The surface this nanobody covers combines helical side chains, a stretch of strand and a loop with backbone groups available for hydrogen bonding. It belongs to a septum formation-related domain-containing protein from Microcella.

Target sequence: MPSDAPVRDDEGQIVEPNEQTDAFALEVGDCLDDATAEGAVTTVPTVPCAEPHDSEVYAAFTLNESAYPGERGLQGKAQVLCLPAFEEFVGEPYLDSRLDFAFYYPTEASWAAGDREVLCVAFDPEGPVSGSLRGVTD

Starting nanobody: DVQLVESGGGLVQPGGSLRLSCAASESIANFYSMAWYRQGPGEQRELVAVILSVDFSLYADSVKGRFTISRDNAKNMVYLLMSNLRPEDTAVYYCNRYNGEPWGQGTQVTVSS

Co-folded model of the target and the binder:
């Protein structure tokens, strides 16, 4: 939906908070104020990455199945896609990182309407961060 | 804070098996990742296994193929099935959220002939 697109600067960064950003309008590097939300969504809250935020989009994948795989099937696909991308994004193996990842995937209703997107997000289990998590090594 | 109580440790011979249990005071369905750690005598606590969902788990190289982590969100339980145990598996075992705090008292596993 055009009215739900985030406002971005010339470098593509989100410049103001939006509580109901269309999940399809998100890009790698976007920062979310999504607390502990995860799973099947159509909108998420976004904030500029310089502000405290709960998670950061580090990858997005478009699935190409026609039949709805079910929620368990989507979770399995998302984990297979998001884990290797997580290690590339943070710059270390998952088991060596203090960070964790989660993912968003279509609802059954949004799948029926054509939604095929998996979003991978990284977060610090200890709480909100400011700035990007890309390439962080501890 | 979530309270975590580990149990199921004991003395076992090399090659033996144990099943550790972790009871949580709150719903673990609210936590994305749960993990088992261990700490040997005079050593730093180290990660053993992480479970992200019922069908997705990761293991430290030293235990891969021998240990299995699982969770039962309805019972607020996390388990660690340890098989083919070796003396170097001797440690106090702890469960927690992945990279979380605080820590429980753990459960002692001793592998000795």
């Amino acid at each position: 939906m055009p009215s739900d697109a985030p406002v971005r600067d010339d470098e593509g960064q989100i410049v103001e908070p939006n509580e109901q950003t269309d999940a399809f309008a998100l890009e790698v590097g976007d920062c979310l104020d999504d607390a502990t939300a995860e799973g099947a969504v159509t909108t998420v809250p976004t904030v500029p990455c310089a502000e405290p935020h709960d998670s950061e989009v580090y990858a997005a994948f478009t699935l190409n199945e026609s039949a709805y795989p079910g929620e368990r099937g989507l979770q399995g696909k998302a984990q297979v896609l998001c884990l290797p991308a997580f290690e590339e994004f943070v710059g270390e193996p998952y088991l060596d990182s203090r960070l964790d990842f989660a993912f968003y995937y279509p609802t059954e209703a949004s799948w029926a309407a054509g939604d095929r997107e998996v979003l991978c997000v990284a977060f610090d289990p200890e709480g909100p961060v400011s700035g990007s998590l890309r390439g962080v090594t501890d | 804070d979530v309270q975590l109580v580990e149990s199921g440790g004991g003395l076992v011979q090399p090659g033996g098996s144990l099943r550790l249990s972790c009871a949580a005071s709150e719903s673990i369905a609210n936590f994305y990742s749960m993990a088992w750690y261990r700490q040997g005598p005079g050593e730093q606590r180290e990660l053993v296994a992480v479970i992200l969902s019922v069908d997705f788990s990761l293991y430290a190289d030293s235990v891969k193929g021998r240990f299995t982590i699982s969770r039962d969100n309805a019972k607020n339980m996390v388990y660690l099935l340890m098989s083919n145990l070796r003396p170097e598996d001797t440690a106090v075992y702890y469960c927690n959220r992945y990279n979380g705090e605080p820590w429980g008292q753990g459960t002692q596993v001793t592998v000795s002939s």

However plausible they look, all structures and binding effects here are computed rather than measured. Numbering is sequential along each chain and follows no antibody scheme. Every swap is made in the nanobody, and each candidate is compared with the parent sequence, the best design so far.

Problem: I'm tempted to drop S33T with F56W. Ser33 in CDR1 hydrogen-bonds to target Asp100, and Phe56 in CDR2 rests on target Gln79 and Leu83. Would I miss a better binder?

Solution: No, predicted binding declines. No reliable pose emerges, so crowding by either larger side chain is only a guess.

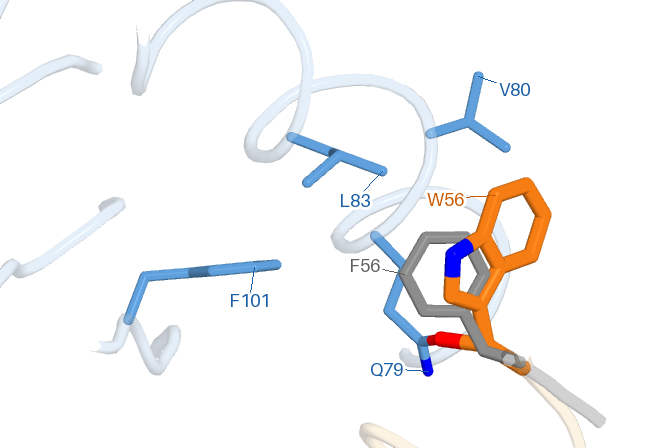
F56W is shown with the old side chain gray, the new one orange, and target Gln79, Val80, Leu83 and Phe101 blue. Dashes in these pictures mark polar contacts in a single prediction; some don't hold up in repeat predictions, and the text doesn't count them.

Problem: Leu58 in CDR2 touches target Leu83, Tyr94 and Leu95. Tyr98 in CDR3 lies against target Tyr94 and Asp100 and hydrogen-bonds to the backbone of Tyr94 and Ser97. Does L58Y with Y98Q help or hurt?

Solution: It hurts predicted binding badly. The nanobody cannot be placed with confidence, and either swap could be responsible.

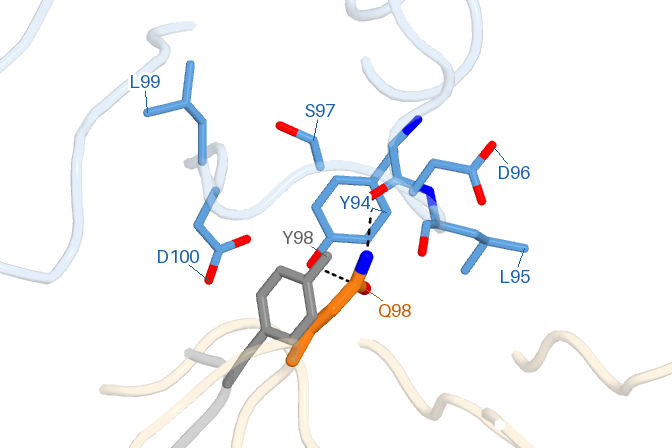
Y98Q is shown with target Tyr94, Ser97 and Asp100.

Problem: Is F56D, which puts a small acid where a ring meets target Gln79 and Leu83, expected to keep, gain or lose binding?

Solution: It is likely to keep it, so the parent sequence stands. Asp56 hydrogen-bonds to target Gln79, while other contacts come and go. The aromatic ring appears dispensable.

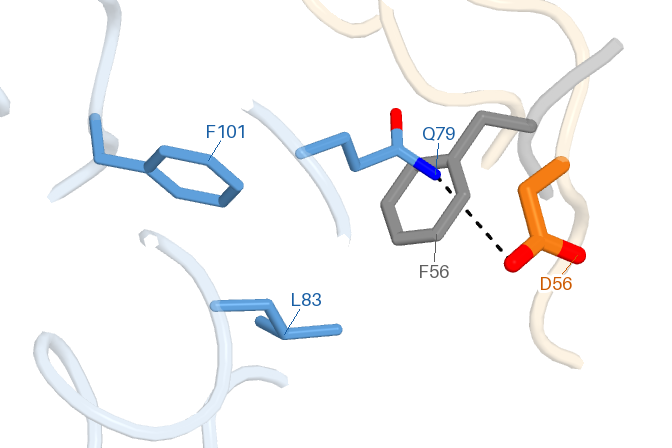
F56D is shown with target Gln79, Leu83 and Phe101.

Problem: Does S33R with L58E improve complementarity? These swaps replace the serine bonded to target Asp100 and the leucine against target Leu83, Tyr94 and Leu95.

Solution: No, modelled binding worsens greatly, with no dependable pose. Arginine may be too long to pair with the aspartate, and glutamate would bring charge to a greasy patch, but neither effect is isolated.

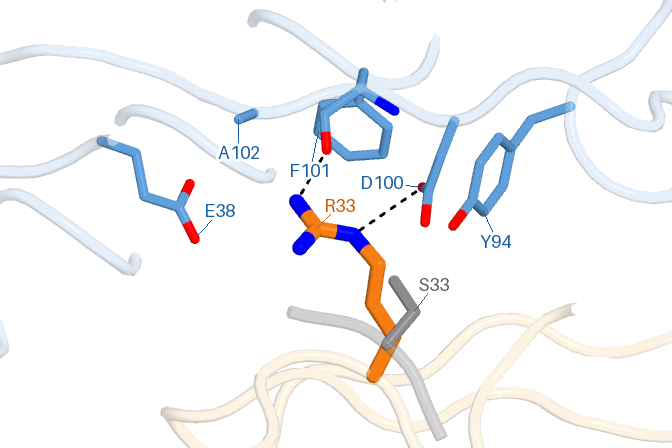
S33R appears beside target Glu38, Tyr94 and Asp100.

Problem: F56L with L58W shrinks the side chain on target Gln79 and Leu83 and enlarges the one on Leu83, Tyr94 and Leu95. Would dropping this candidate cost me a better binder?

Solution: No, predicted binding falls sharply, and the pose is uncertain. Since nanobody position 56 tolerates aspartate, the bulky tryptophan is the likelier cause.

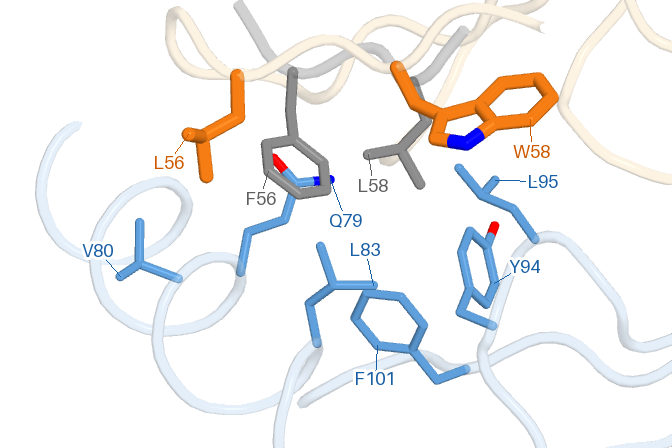
L58W and F56L appear with target Gln79, Leu83, Tyr94 and Leu95.

Problem: Does Y98L alone help or hurt, replacing the tyrosine that bonds to the target backbone at Tyr94 and Ser97?

Solution: It hurts in the prediction. There is no trustworthy structure, but a leucine side chain cannot form hydrogen bonds, which suggests that this site needs a polar tip able to reach the backbone.

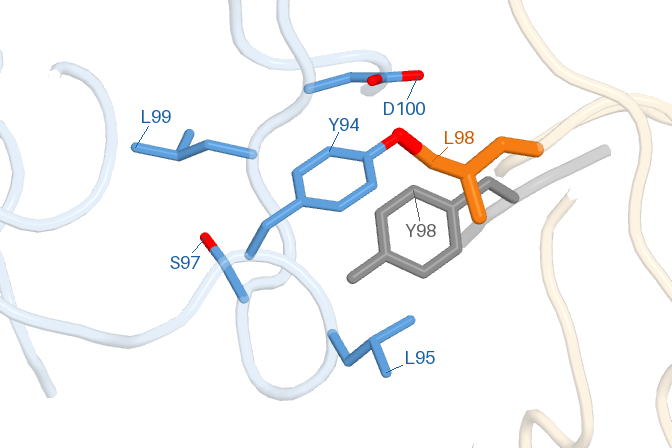
Y98L is drawn with target Tyr94, Ser97 and Asp100.

Problem: F56V with L58P alters both CDR2 residues touching target Leu83. Should I expect binding to be kept, gained or lost?

Solution: A loss is expected, and the contacts cannot be assigned. Both replacements offer less nonpolar surface, and proline may also distort the nanobody's backbone.

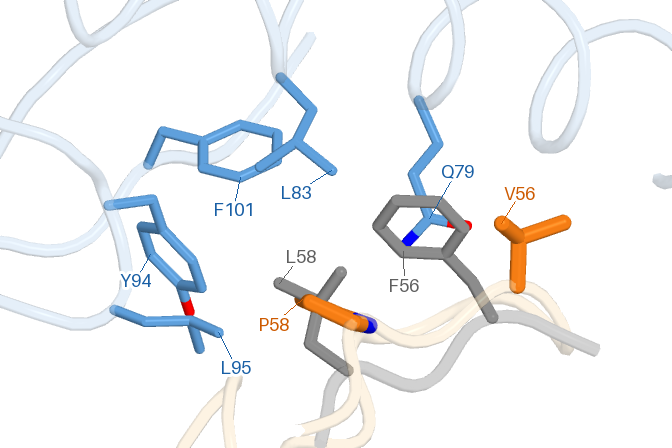
L58P and F56V are drawn with target Gln79, Leu83, Tyr94 and Leu95.

Problem: Asn99 in CDR3 leans on target Arg98 and hydrogen-bonds to the backbone of Ser97 and Arg98. Does N99R improve the fit?

Solution: No, computed binding worsens. With no firm pose, I can only infer that a long cation suits the neighbourhood of a target arginine less well than a compact, neutral amide does.

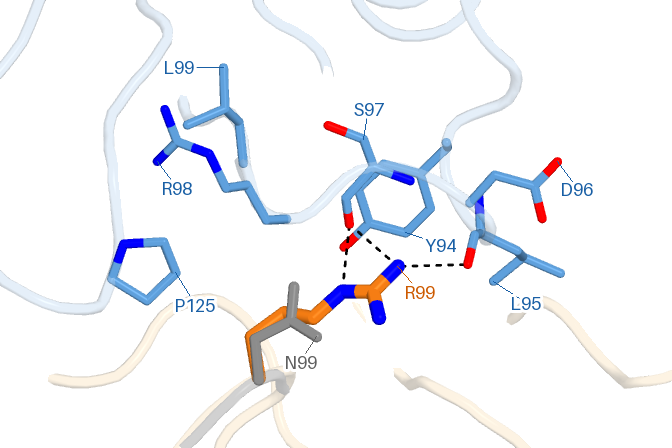
N99R is shown near target Ser97, Arg98 and Pro125.

Problem: Ser53 in CDR2 hydrogen-bonds to target Gln79, and the nanobody's Tyr98 to the backbone of target Tyr94 and Ser97. If I discard S53D with Y98D, do I miss a better binder?

Solution: No, predicted binding drops steeply, leaving no convincing pose. Asp98 might be repelled by target Asp100 and nearby backbone carbonyls, though Asp53 could contribute too.

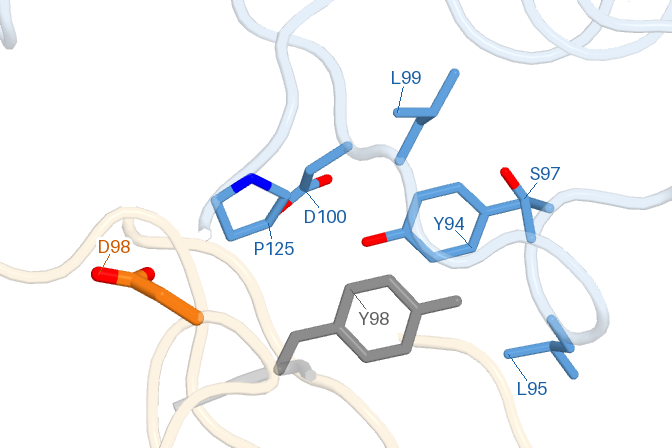
Y98D, laid onto the parent's pose, is shown with target Tyr94, Ser97 and Asp100.

Problem: Does S53G, removing the serine that bonds to target Gln79, help or hurt?

Solution: Neither, by prediction, and it is not carried forward. Gly53 only grazes target Gln79, while the nanobody's Arg97 and Tyr98 gain bonds to the target backbone and some nonpolar contacts rearrange. The serine's hydrogen bond seems replaceable.

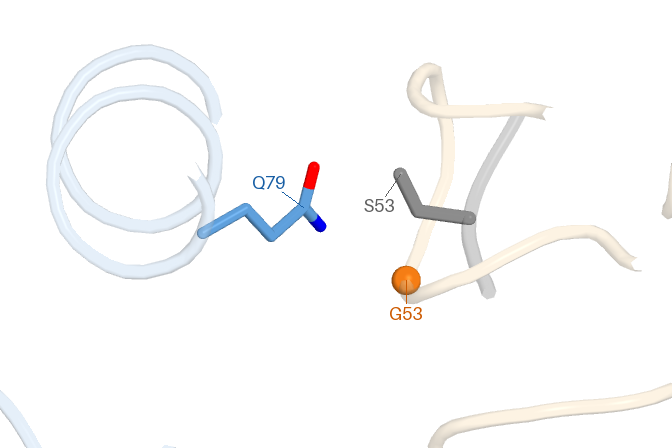
S53G is shown beside target Gln79.

Problem: Tyr32 in CDR1 covers target Glu38, Ala102 and Phe103, while Asn99 in CDR3 holds the target backbone at Ser97 and Arg98. Would Y32L with N99S keep, gain or lose binding?

Solution: It is likely to lose binding. The placement is unresolved, though either shorter side chain could fall short of its partners.

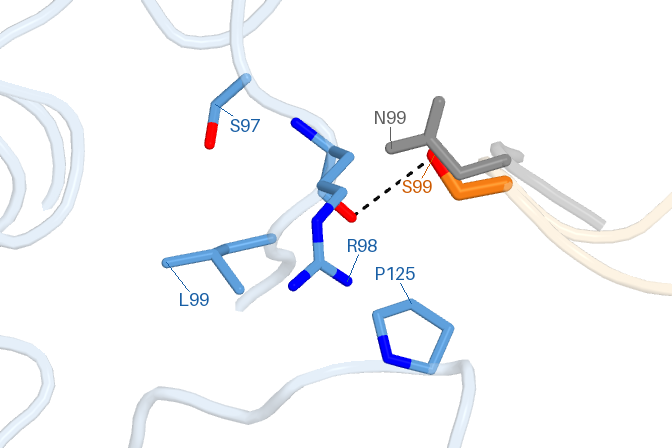
N99S appears with target Ser97, Arg98 and Pro125.

Problem: Val50 in CDR2 touches target Tyr94, and Asn99 in CDR3 sits against target Arg98. Does V50W with N99W improve complementarity?

Solution: No, modelled binding worsens, and no clear pose results. Either indole may be too large for the space it inherits.

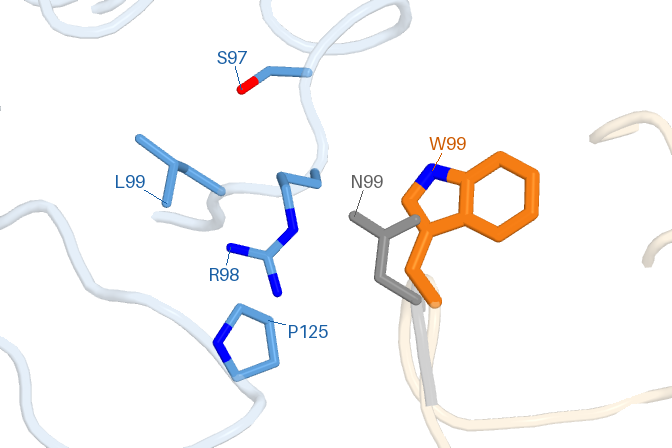
N99W is drawn near target Ser97, Arg98 and Pro125.

Problem: V50I with L58Y enlarges two CDR2 side chains resting on target Tyr94. Would leaving it out mean missing a better binder?

Solution: No, predicted binding declines, again without a settled pose. Every candidate replacing the nanobody's Leu58 has fared worse, which suggests that leucine suits this patch, although a second swap always clouds the comparison.

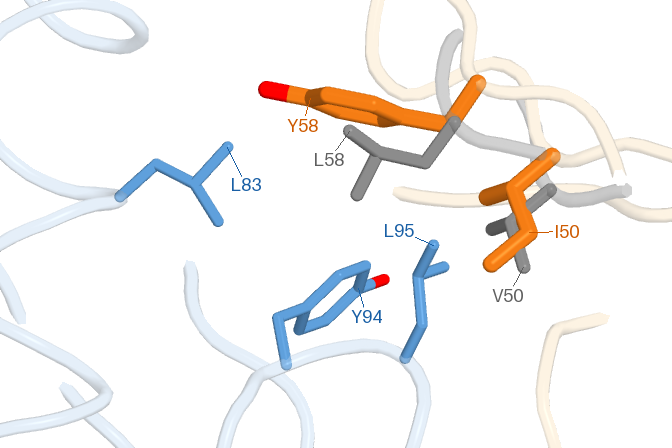
L58Y and V50I are shown with target Leu83, Tyr94 and Leu95.

Problem: Y98K replaces the tyrosine that lies on target Tyr94 and Asp100 and bonds to the backbone of Tyr94 and Ser97. Does it help or hurt?

Solution: It helps predicted binding, and this candidate becomes the parent sequence. Lys98 keeps those contacts and adds a hydrogen bond to the backbone of target Leu99. Its long chain probably delivers an ammonium group to several carbonyls at once, with target Asp100 favoring the positive charge. Leucine, glutamine and aspartate lack that combination of reach and charge.

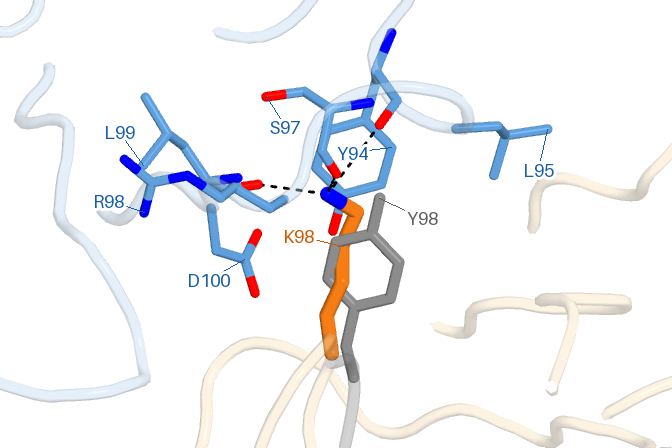
Y98K is shown with target Tyr94, Ser97, Leu99 and Asp100.

Problem: In the new parent's CDR2, Leu52 contacts target Gln79 and Phe101, while Tyr59 just brushes target Leu95. Is L52H with Y59D expected to keep, gain or lose binding?

Solution: It is likely to keep it, and neither swap is retained. His52 lies against target Phe101 and bonds to its backbone, while Asp59 stays peripheral. The pose moves, with the nanobody's Tyr32 finding new partners as Lys98 and Asn99 give up some contact, so gains may offset losses.

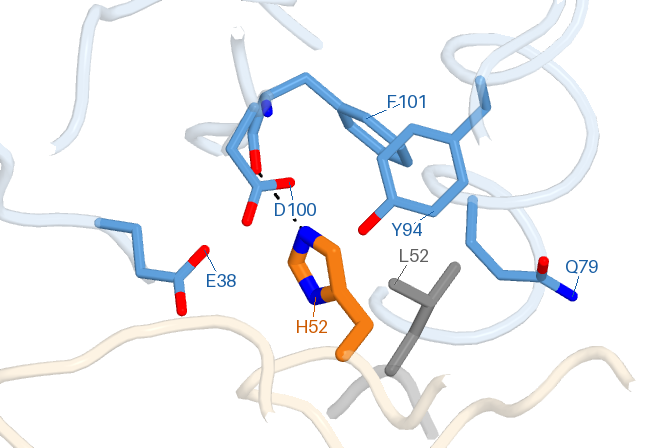
L52H appears with target Gln79, Tyr94 and Phe101.

Problem: Does S53L with F56L improve complementarity where the nanobody's Ser53 bonds to target Gln79 and its Phe56 covers target Gln79 and Leu83?

Solution: Yes, predicted binding improves greatly, and both swaps join Y98K in the parent sequence. Leu53 nestles against target Gln75 and Phe103, and backbone hydrogen bonds link it to Arg72 and Gln79. Leu56 makes little contact, while the nanobody's Val54 now engages target Gly76 and Gln79. Closer seating of CDR2 on the helix may explain the gain, but neither swap is tested alone.

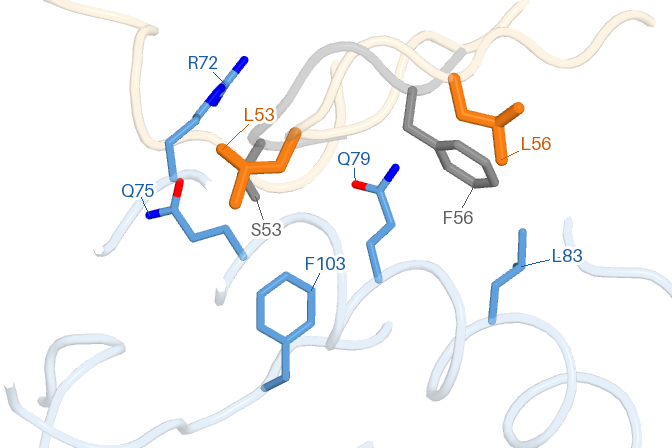
S53L and F56L appear with target Arg72, Gln75, Gln79, Leu83 and Phe103.

Problem: The nanobody's Leu52 now rests on target Gln79 and Tyr94. I'm tempted to drop L52D, but would I miss a better binder?

Solution: No, predicted binding declines. Asp52 only skims target Phe103, and the pose shifts, parting the nanobody's Tyr32 from Phe103 and its framework Leu47 from target Leu95, despite new contacts elsewhere. A short acid probably cannot fill space that leucine or histidine can.

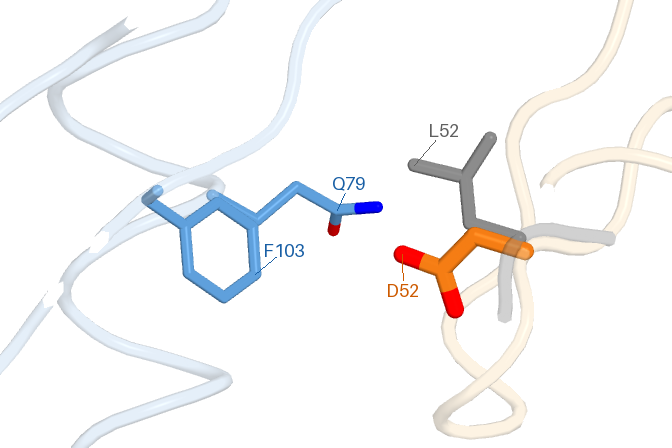
L52D is shown with target Gln79 and Phe103, with the parent laid onto the new pose.

The best design overall carries S53L, F56L and Y98K. It is predicted to bind far better than the starting nanobody, with a confidently modelled interface.

Final sequence: DVQLVESGGGLVQPGGSLRLSCAASESIANFYSMAWYRQGPGEQRELVAVILLVDLSLYADSVKGRFTISRDNAKNMVYLLMSNLRPEDTAVYYCNRKNGEPWGQGTQVTVSS

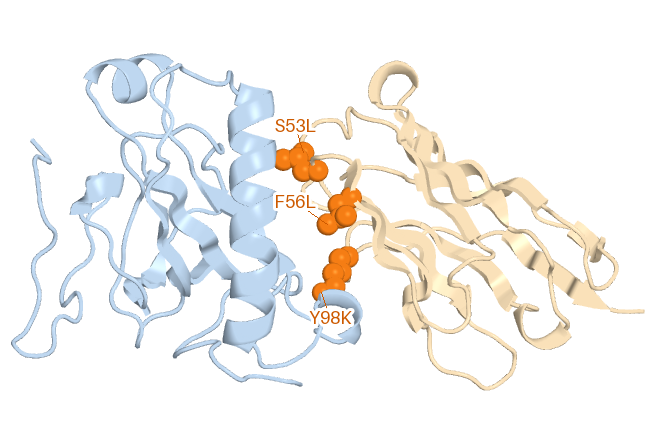
The final complex shows the target in pale blue, the nanobody in pale orange and the changed side chains as orange spheres.

Against this target, the predictions favor a long, positive hydrogen-bond donor at nanobody position 98, reaching the backbone of target Tyr94, Ser97 and Leu99, with a compact asparagine beside it at 99. They favor leucines at 53 and 56 together, in a CDR2 whose Leu53 and Val54 lie along the target helix and whose Asp55 forms a salt bridge with target Arg72.

They also favor keeping the nanobody's moderate nonpolar side chains, Leu47, Val50, Leu52 and Leu58, around target Tyr94 and Leu95, along with Tyr32 on target Phe103 and Ser33 bonded to target Asp100, though most of these are never varied alone. Single swaps argue against leucine at 98, arginine at 99 and aspartate at 52. Paired swaps caution, less directly, against an acid at 98, extra bulk at 50, and rings or negative charge at 58.